# Substitutions in a minibinder against a DUF3168 domain-containing protein

The target is a bacterial DUF3168 domain-containing protein.

Target sequence: MAYPDAETVVCALLADIAPAVTYRTEKTPLPYIFVRRVGGSEDGITDRPIMRIETLAENRAASNDLMTQVRTRILNAACTTAGGALIDATTEVAGGQQAPYFNPEDRNIVSSYRFSFRHLPGTL

Starting binder sequence: MSKQDKLFKKFKKLVNKSDKAGKKMIKIAKKEIKDGKKDSAVDYVDAFTKAADATGASDGTKKKLRRLFHDAILSMMAQ

Co-folded model of the target and the binder:
Amino acid sequence: MAYPDAETVVCALLADIAPAVTYRTEKTPLPYIFVRRVGGSEDGITDRPIMRIETLAENRAASNDLMTQVRTRILNAACTTAGGALIDATTEVAGGQQAPYFNPEDRNIVSSYRFSFRHLPGTL
Amino acid sequence: MSKQDKLFKKFKKLVNKSDKAGKKMIKIAKKEIKDGKKDSAVDYVDAFTKAADATGASDGTKKKLRRLFHDAILSMMAQ
């Protein structure tokens, strides 16, 4: 049995905070949460992706407020389910920060988290 | 003995018999699983997460109980 799709799981976990997406353009409506798998490892038993999360809203304060909600949700997600998958563990790798190469109108806040997933054996 | 029965027996052993929140959690989750005819690990964890939230226990106690049950499920799945 394969590991869960980490981006699908994280988008499902965050969907009621704001629209959670894995693809965006300049025209993507605000606010949104942008979710990407950017690294991690797996050992044949546990998949441990590093997930980059970006919040964008109408201004930097609103983006930071969304990130606070995202952080709380992710750090409370261990031993729960989302997107049809079990979440074994979550840890914060990097807290919210403004993205590098800012222009003064940038309002995105970026953080990253390590998730742990086991593949599921199916029916009990 | 069914896998469901083995799981609940294992979880009961892990929960202190004087732990009122743990007993309430087991009772709620068993009803949810039975009434919903649930049979997957994801459904079981979802039922237990809802049951833990319904106990009225402190956040720390709820986290501990969720971890105990989650680990019990994973232990059974590793066999």
């Amino acid at each position: 049995m394969a590991y869960p799709d980490a981006e699908t799981v994280v988008c499902a976990l965050l969907a009621d905070i704001a629209p959670a997406v894995t693809y965006r353009t300049e025209k993507t409506p605000l606010p949104y949460i942008f979710v990407r798998r950017v690294g991690g490892s797996e050992d044949g038993i546990t998949d441990r992706p590093i997930m980059r999360i970006e919040t964008l809203a109408e201004n930097r304060a609103a983006s930071n407020d969304l990130m606070t909600q995202v952080r709380t949700r992710i750090l409370n997600a261990a031993c729960t389910t989302a997107g049809g998958a079990l979440i074994d563990a979550t840890t914060e790798v990097a807290g919210g920060q403004q993205a590098p190469y800012f222009n003064p109108e940038d309002r995105n806040i970026v953080s990253s988290y390590r998730f742990s997933f086991r593949h599921l054996p199916g029916t009990l | 003995m069914s896998k469901q029965d083995k799981l609940f027996k294992k979880f009961k052993k892990l929960v202190n018999k004087s732990d009122k929140a743990g007993k309430k959690m087991i009772k709620i989750a068993k009803k949810e699983i039975k009434d919903g005819k649930k049979d997957s690990a994801v459904d079981y964890v979802d039922a237990f997460t809802k049951a833990a939230d319904a106990t009225g226990a402190s956040d720390g106690t709820k986290k501990k109980l969720r971890r105990l049950f989650h680990d019990a499920i994973l232990s059974m799945m590793a066999q």

Every structure and binding effect described here is predicted by computation, not measured.

## Variant 1: Val42→Ser, His70→Lys

Making Val42→Ser and His70→Lys in the binder is predicted to diminish binding sharply. In the starting design, Val42 on helix 3 rests against target Thr81, Gly84, Ala85 and Leu86. His70 on helix 4 lies against target Cys79, Leu86 and Asp88, hydrogen bonding to the last.

The variant has no reliable pose, so its contacts are unknown. Polar side chains may cover this partly nonpolar patch poorly. The starting design remains the best so far.

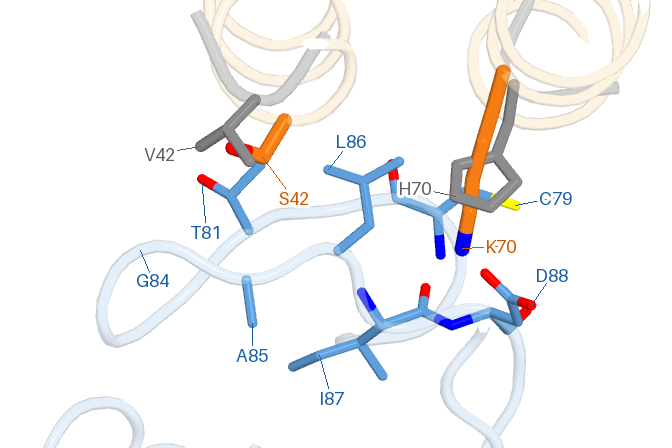
His70→Lys and Val42→Ser overlaid on the earlier pose, with old side chains in gray, new ones in orange, and target residues including Cys79, Leu86 and Asp88 in blue. These views use one predicted model apiece and draw its polar contacts as dashes; the description keeps to bonds found in a majority of the models.

## Variant 2: Lys3→Leu, Val42→Trp, His70→Trp

Combining Lys3→Leu, Val42→Trp and His70→Trp is computed to be strongly unfavorable. Binder Lys3 on helix 1 originally touches target Leu124, while positions 42 and 70 share target Leu86. Tryptophans are hydrophobic, but a pair of them could crowd that shared surface. This is only an inference, since the variant cannot be placed with confidence.

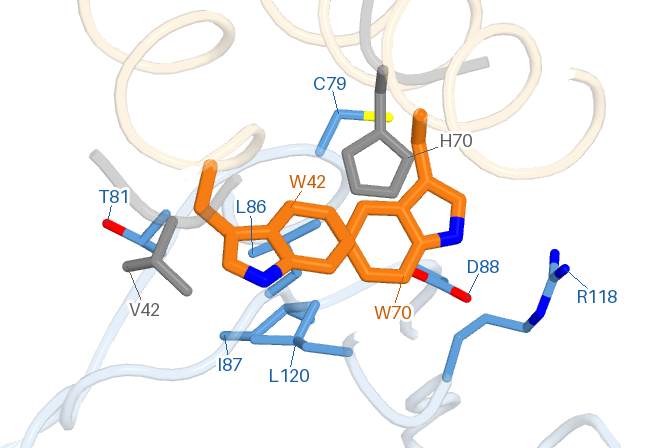
Val42→Trp and His70→Trp overlaid on the earlier pose, near target Thr81, Leu86 and Asp88.

## Variant 3: Val42→Met, Arg67→Met, His70→Arg

Val42→Met, Arg67→Met and His70→Arg together are predicted to diminish binding greatly. Binder Arg67 on helix 4 normally leans on target Cys79 and hydrogen bonds to the backbone of target Asp88, a bond that a methionine side chain cannot donate. No dependable pose emerges, and the substitutions at 42 and 70 could matter just as much.

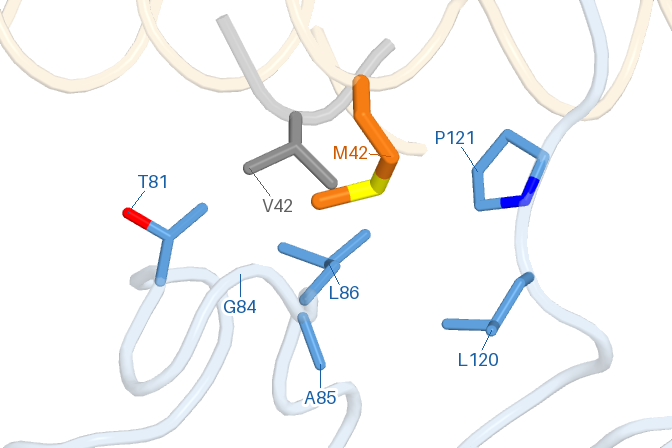
Val42→Met beside target Thr81, Gly84, Ala85 and Leu86.

## Variant 4: Ala41→Glu, Val45→Phe, Leu74→Arg

The set Ala41→Glu, Val45→Phe and Leu74→Arg is computed to be unfavorable, so the starting design stands. There, binder Ala41 grazes target Leu86, Gly122 and Leu124, binder Val45 meets target Thr80, Thr81 and Leu86, and binder Leu74 lies along target Arg118.

The new arrangement is uncertain. Possible costs include a charge beside leucines, an oversized ring at 45, and one arginine facing another.

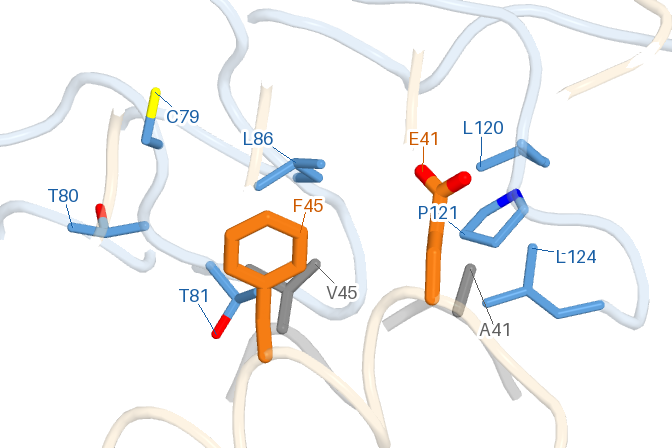
Val45→Phe and Ala41→Glu with target Thr80, Thr81, Leu86 and Leu124.

## Variant 5: Asp39→Asn, His70→Phe, Met76→Ile

Together, Asp39→Asn, His70→Phe and Met76→Ile are predicted to boost binding greatly. Binder Phe70 gives up histidine's hydrogen bond but still covers target Cys79, Leu86 and Asp88, and now reaches target Ile87. In a binder loop, Asn39 behaves like the aspartate, touching target Thr123 and forming a backbone-to-backbone hydrogen bond with target Leu124. Neither residue at binder position 76, on helix 4, makes a lasting contact.

A nonpolar ring fitting this strand surface better is the likeliest explanation, although no substitution is isolated. All three carry forward in the best design so far.

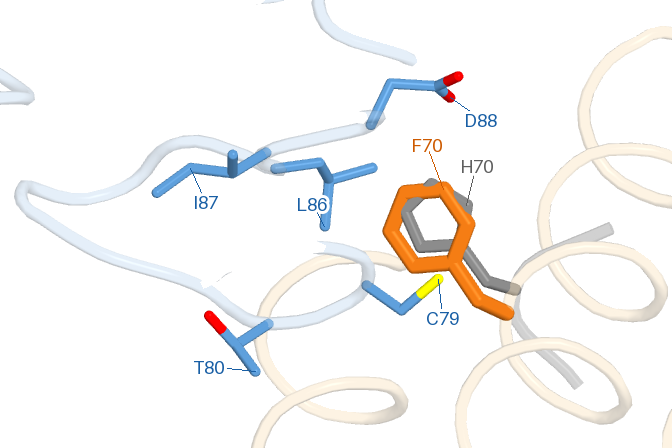
His70→Phe against target Cys79, Leu86, Ile87 and Asp88.

## Variant 6: Phe70→Lys, Met77→Ala

Pairing Phe70→Lys with Met77→Ala is computed to be highly unfavorable, and neither is kept. The ring over target Leu86 and Ile87 becomes a flexible, charged chain. Binder Met77 on helix 4, which touches target Pro121 and Leu124, is shortened. With no trustworthy pose the effects cannot be separated, but the nearby target Asp88 is apparently no guarantee that a lysine will suit this position.

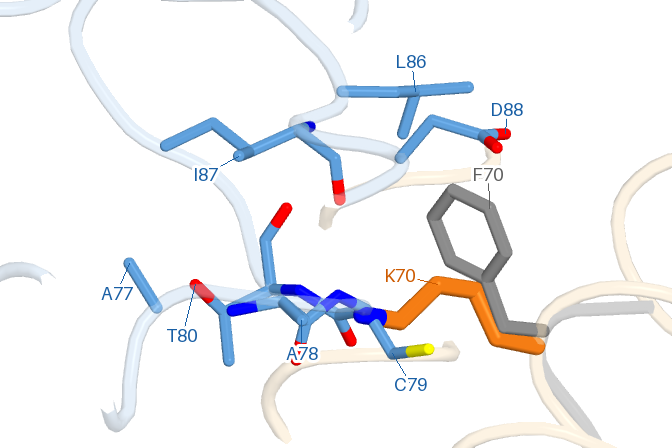
Phe70→Lys overlaid on the earlier pose, near target Cys79, Leu86 and Asp88.

## Variant 7: Asn39→Leu, Phe70→Tyr

Asn39→Leu with Phe70→Tyr is predicted to diminish binding, so the pair is dropped. Binder Tyr70 gains a hydrogen bond to target Asp88 but no longer reaches target Ile87. Binder Leu39 loses both the contact with target Thr123 and the backbone bond to target Leu124, which also parts from binder Lys3. A looser hold on the target's C-terminal tail may outweigh the new bond.

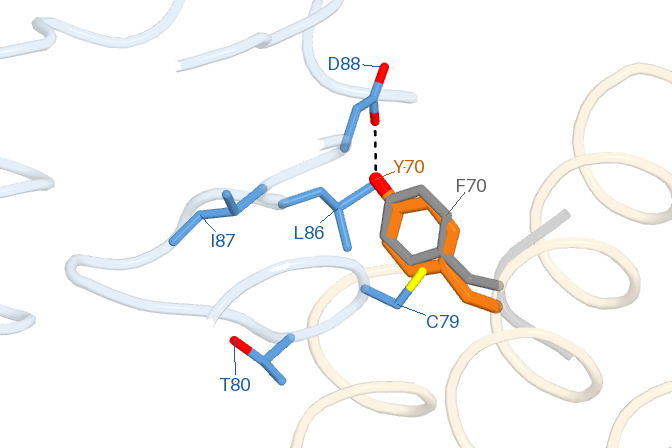
Phe70→Tyr beside target Cys79, Leu86, Ile87 and Asp88.

## Variant 8: Ala41→Ser, Arg67→Leu, Phe70→Ala

The combination of Ala41→Ser, Arg67→Leu and Phe70→Ala is computed to be very unfavorable. In the best design so far, Ala41 touches target Pro121, while binder Arg67 and Phe70 both engage target Cys79 and Asp88. Removing the ring and arginine's hydrogen-bonding group probably strips away much of that patch, though the pose is too uncertain to show it.

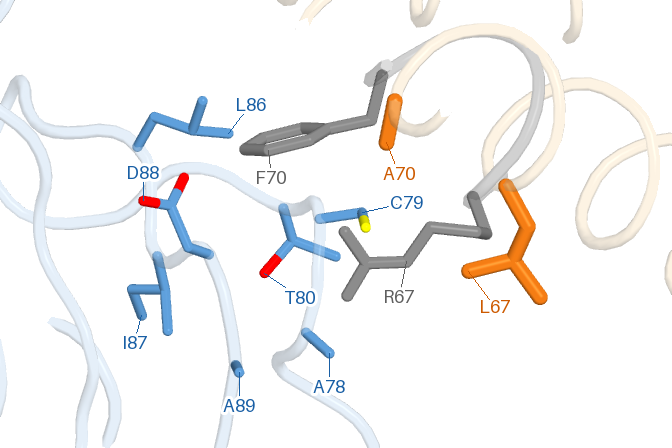
Phe70→Ala and Arg67→Leu with target Cys79, Leu86 and Asp88.

## Variant 9: Leu7→Gly, Val45→Ala, Met77→Lys

Introducing Leu7→Gly, Val45→Ala and Met77→Lys is predicted to diminish binding severely. Binder Leu7 and Met77 both lie against target Leu124, and binder Val45 covers target Thr80, Thr81 and Leu86. Each substitution shrinks or charges a nonpolar side chain, and glycine may also destabilize helix 1. The variant has no clear placement and is set aside.

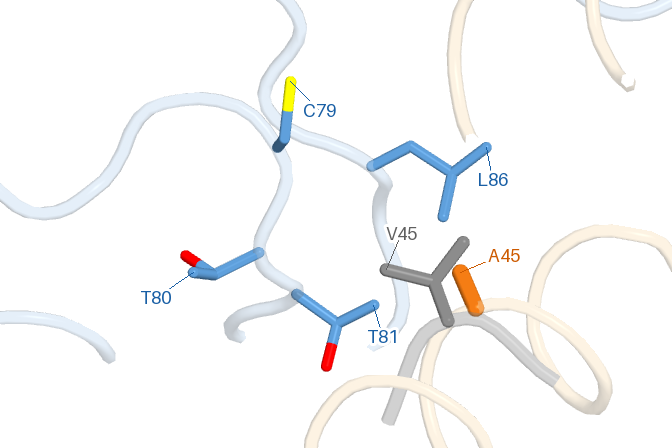
Val45→Ala near target Cys79, Thr80, Thr81 and Leu86.

## Variant 10: Thr55→Val, Asp59→Glu, Met77→Ala

The set Thr55→Val, Asp59→Glu and Met77→Ala is computed to be favorable, and all three join the best design so far. Binder positions 55, in a loop, and 59, on helix 4, make no persistent target contact before or after. Ala77 keeps target Leu124 but lets go of target Pro121. Meanwhile, binder Gln4 newly touches target Leu124 and hydrogen bonds to its backbone.

The smaller residue may let the tail settle differently, or the other substitutions may act through the fold. Either way, Lys70 now looks the likelier problem in variant 6.

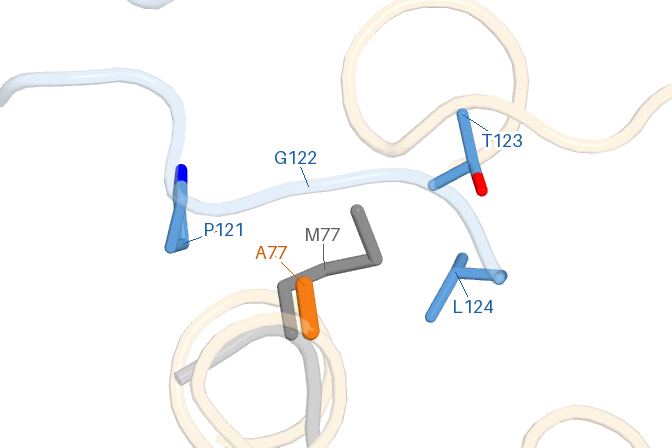
Met77→Ala alongside target Pro121, Gly122, Thr123 and Leu124.

## Variant 11: Val42→Lys, Thr49→Tyr, Lys63→Ala

Val42→Lys, Thr49→Tyr and Lys63→Ala are jointly predicted to diminish binding steeply. Binder Lys42 still meets target Thr81, Gly84 and Leu86 but loses target Ala85. Binder Tyr49 on helix 3 rests on target Thr80, which threonine only skims, and binder Ala63 gives up a faint contact with target Asn76. These modest shifts do not fully explain so large a drop, though a charge in valine's snug site could be costly.

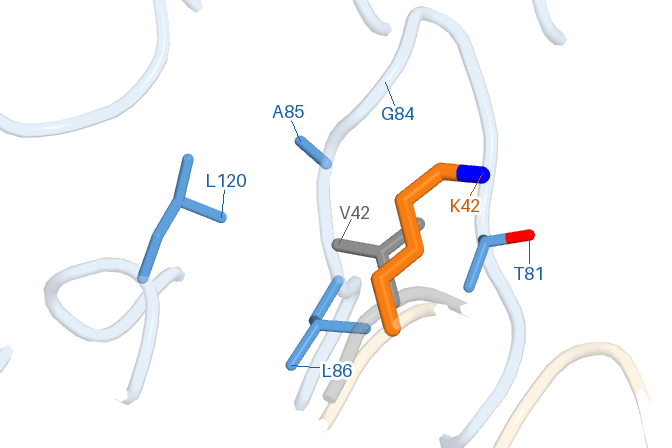
Val42→Lys among target Thr81, Gly84, Ala85 and Leu86.

## Variant 12: Tyr44→Asn, Lys63→Met, Arg66→Leu

Combining Tyr44→Asn, Lys63→Met and Arg66→Leu is computed to be strongly unfavorable. Binder Tyr44 on helix 3 supports target Leu124. On helix 4, Lys63 only brushes target Asn76, as binder Arg66 does target Ala78, Cys79 and Thr80. The small, polar Asn44 is therefore the natural suspect, but there is no reliable pose to check this against.

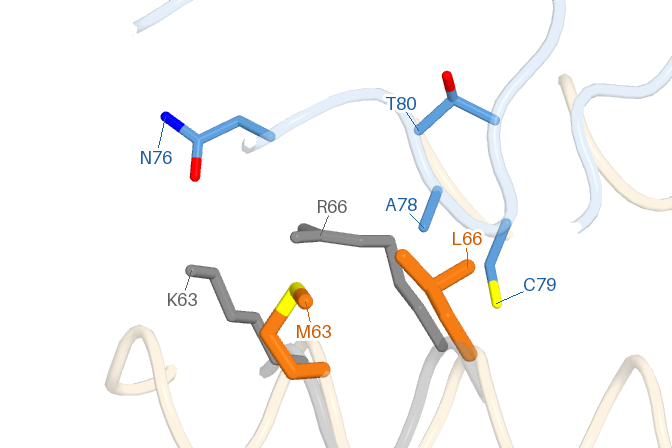
Lys63→Met and Arg66→Leu overlaid on the earlier pose, near target Asn76, Ala78, Cys79 and Thr80.

## Variant 13: Leu7→Tyr, Arg67→Phe, Phe70→Met

Leu7→Tyr, Arg67→Phe and Phe70→Met are predicted to diminish binding by a wide margin. In the best design so far, Arg67 forms a salt bridge with target Asp88 as well as bonding to its backbone, and a phenylalanine side chain can do neither. Binder Met70 lacks a flat ring, and binder Tyr7 adds bulk where leucine meets target Leu124. The new contacts are unresolved, so any of these could contribute.

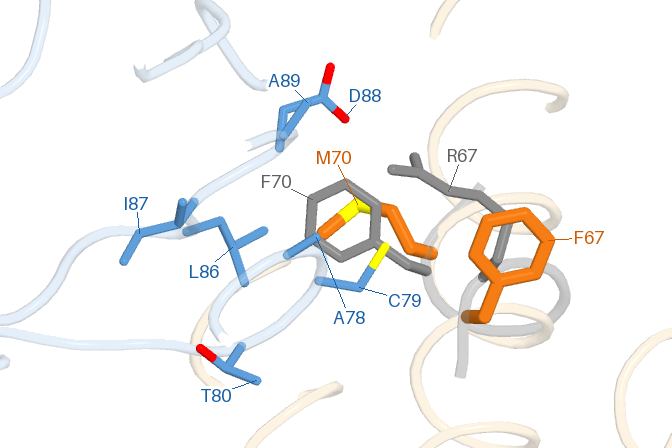
Phe70→Met and Arg67→Phe with target Cys79, Leu86, Ile87 and Asp88.

## Variant 14: Ile26→Leu, Asp46→Thr, Phe70→Tyr

Together, Ile26→Leu, Asp46→Thr and Phe70→Tyr are computed to be about neutral and are not adopted. Binder position 26 on helix 2 stays off the interface, while Thr46 turns a glancing contact with target Thr81 into a hydrogen bond. Binder Tyr70 bonds to both the side chain and backbone of target Asp88. However, it loses target Ile87, and binder Arg67 loses its salt bridge.

The gains and losses may cancel. Since tyrosine is tolerated here, Leu39 becomes the more plausible cause of the drop in variant 7.

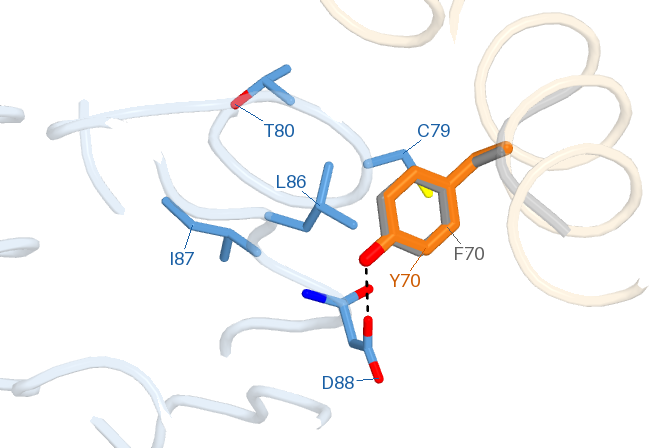
Phe70→Tyr with target Cys79, Leu86, Ile87 and Asp88.

## Variant 15: Lys10→Arg, Phe70→Pro, Ala72→Leu

Making Lys10→Arg, Phe70→Pro and Ala72→Leu is predicted to diminish binding drastically. Binder Lys10 and Ala72 have no consistent target contacts to lose. Proline at 70 removes the ring from target Leu86 and Ile87 and, lacking a backbone NH, probably distorts helix 4. The variant yields no convincing pose.

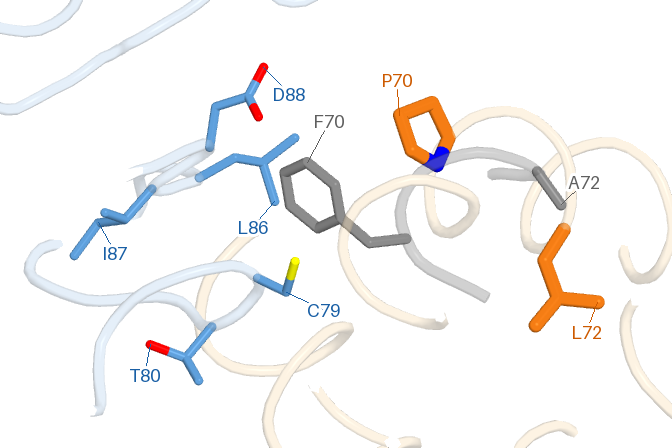
Phe70→Pro and Ala72→Leu overlaid on the earlier pose, with target Cys79, Leu86 and Asp88.

## Variant 16: Ala41→Ile, Tyr44→Glu, Arg67→Pro

The trio Ala41→Ile, Tyr44→Glu and Arg67→Pro is computed to be highly unfavorable. Its placement is uncertain, leaving only the old contacts as a guide. Binder Ile41 adds bulk near target Leu86 and Leu124, and binder Glu44 puts a charge where tyrosine supports that same Leu124. Proline cannot reproduce arginine's bonds to target Asp88 and may kink helix 4.

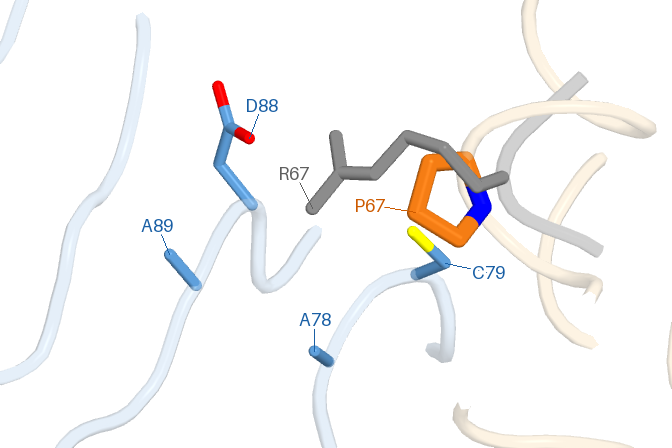
Arg67→Pro overlaid on the earlier pose, near target Ala78, Cys79, Asp88 and Ala89.

## Variant 17: Gln4→Tyr, Val45→Leu, Ile73→Ser

Gln4→Tyr, Val45→Leu and Ile73→Ser are predicted to diminish binding heavily. Beforehand, binder Gln4 bonds to the backbone of target Leu124, which binder Ile73 lightly touches, so both substitutions could unsettle the tail. Leucine at 45 is longer than valine and branches differently, and may fit target Thr80, Thr81 and Leu86 less well. No dependable pose distinguishes these possibilities.

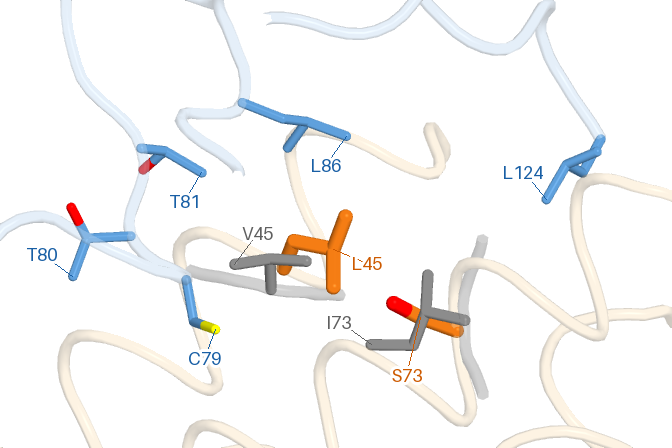
Val45→Leu and Ile73→Ser with target Thr80, Thr81, Leu86 and Leu124.

## Variant 18: Val42→Phe, Leu74→Tyr, Ile76→Ala

Introducing Val42→Phe, Leu74→Tyr and Ile76→Ala is computed to be very unfavorable, leaving variant 10 as the best design so far. Binder Phe42 keeps valine's partners, binder Tyr74 trades target Leu86 for target Arg118 and Pro121, and binder Arg66 gains target Cys79 and Thr80.

Target Leu124, however, loses binder Gln4 and Leu7, along with a light touch from position 76. Binder Arg67 also comes near the like-charged target Arg118. The larger rings may shift the binder at the expense of its grip on the tail.

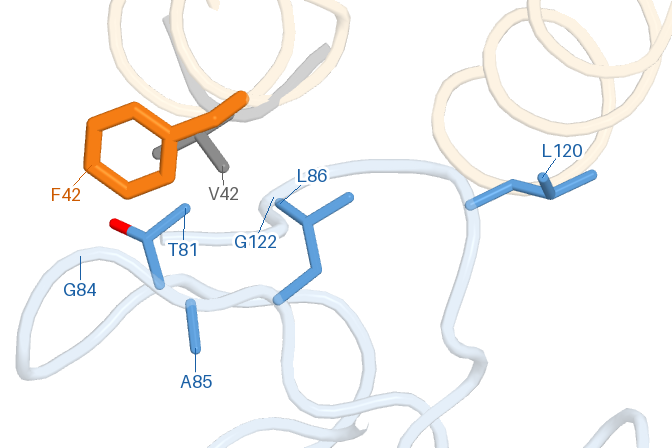
Val42→Phe beside target Thr81, Gly84, Ala85 and Leu86.

## Variant 19: Phe11→Ile, Tyr44→Leu

Pairing Phe11→Ile with Tyr44→Leu is predicted to boost binding, and both are kept. Binder position 11 on helix 1 has no stable target contact in either form. Leu44 retains tyrosine's contact with target Leu124, and binder Ile73 now joins it there.

On the other hand, binder Leu7 leaves target Leu124, binder Leu74 leaves target Leu86, and binder Arg67 approaches target Arg118. A better nonpolar fit around the tail is possible, but these mixed changes do not clearly explain the gain.

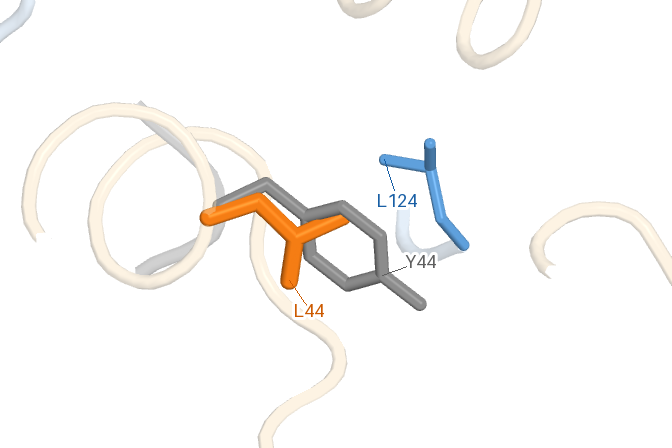
Tyr44→Leu next to target Leu124.

## The resulting design

Variant 19 is the best overall and is predicted to bind far better than the starting design. It carries Phe11→Ile, Asp39→Asn, Tyr44→Leu, Thr55→Val, Asp59→Glu, His70→Phe, Met76→Ile and Met77→Ala.

Final binder sequence: MSKQDKLFKKIKKLVNKSDKAGKKMIKIAKKEIKDGKKNSAVDLVDAFTKAADAVGASEGTKKKLRRLFFDAILSIAAQ

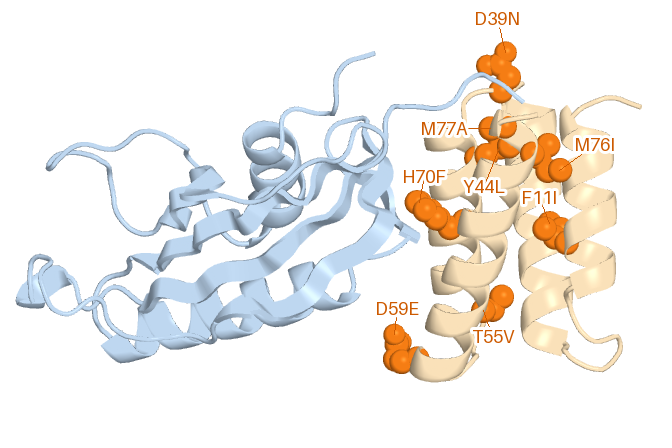
The whole final complex, with the target in pale blue, the binder in pale orange, and side chains that differ from the start as orange spheres.

## What this target wants from a binder

The predictions favor a binder that covers the target's strand surface around Cys79 and Leu86 while holding its tail at Leu124. Every variant combines substitutions, so preferences at single positions are inferences.

On the strands, the favored arrangement has phenylalanine at binder position 70, compact valines at 42 and 45, and arginine at 67 to bond with target Asp88. Tyrosine at 70 can be tolerated, but its extra hydrogen bonding brings no evident gain. Every variant that replaces Val42, Val45 or Arg67 is computed to be unfavorable.

At the tail, the predictions favor keeping the hydrogen bonds from binder Gln4 and the backbone of binder Asn39. They also favor a nonpolar cradle for target Leu124, formed by binder Leu44, Ile73, Ile76 and Ala77, with binder Ala41, Leu74 and Ala77 against target Pro121.

The same predictions argue against lysine, arginine, tryptophan, methionine or alanine at binder position 70, polar or bulky residues at 42, asparagine or glutamate at 44, and proline in helix 4. Added hydrophobic bulk is not enough, since the favored designs keep a close fit on both the strands and the tail.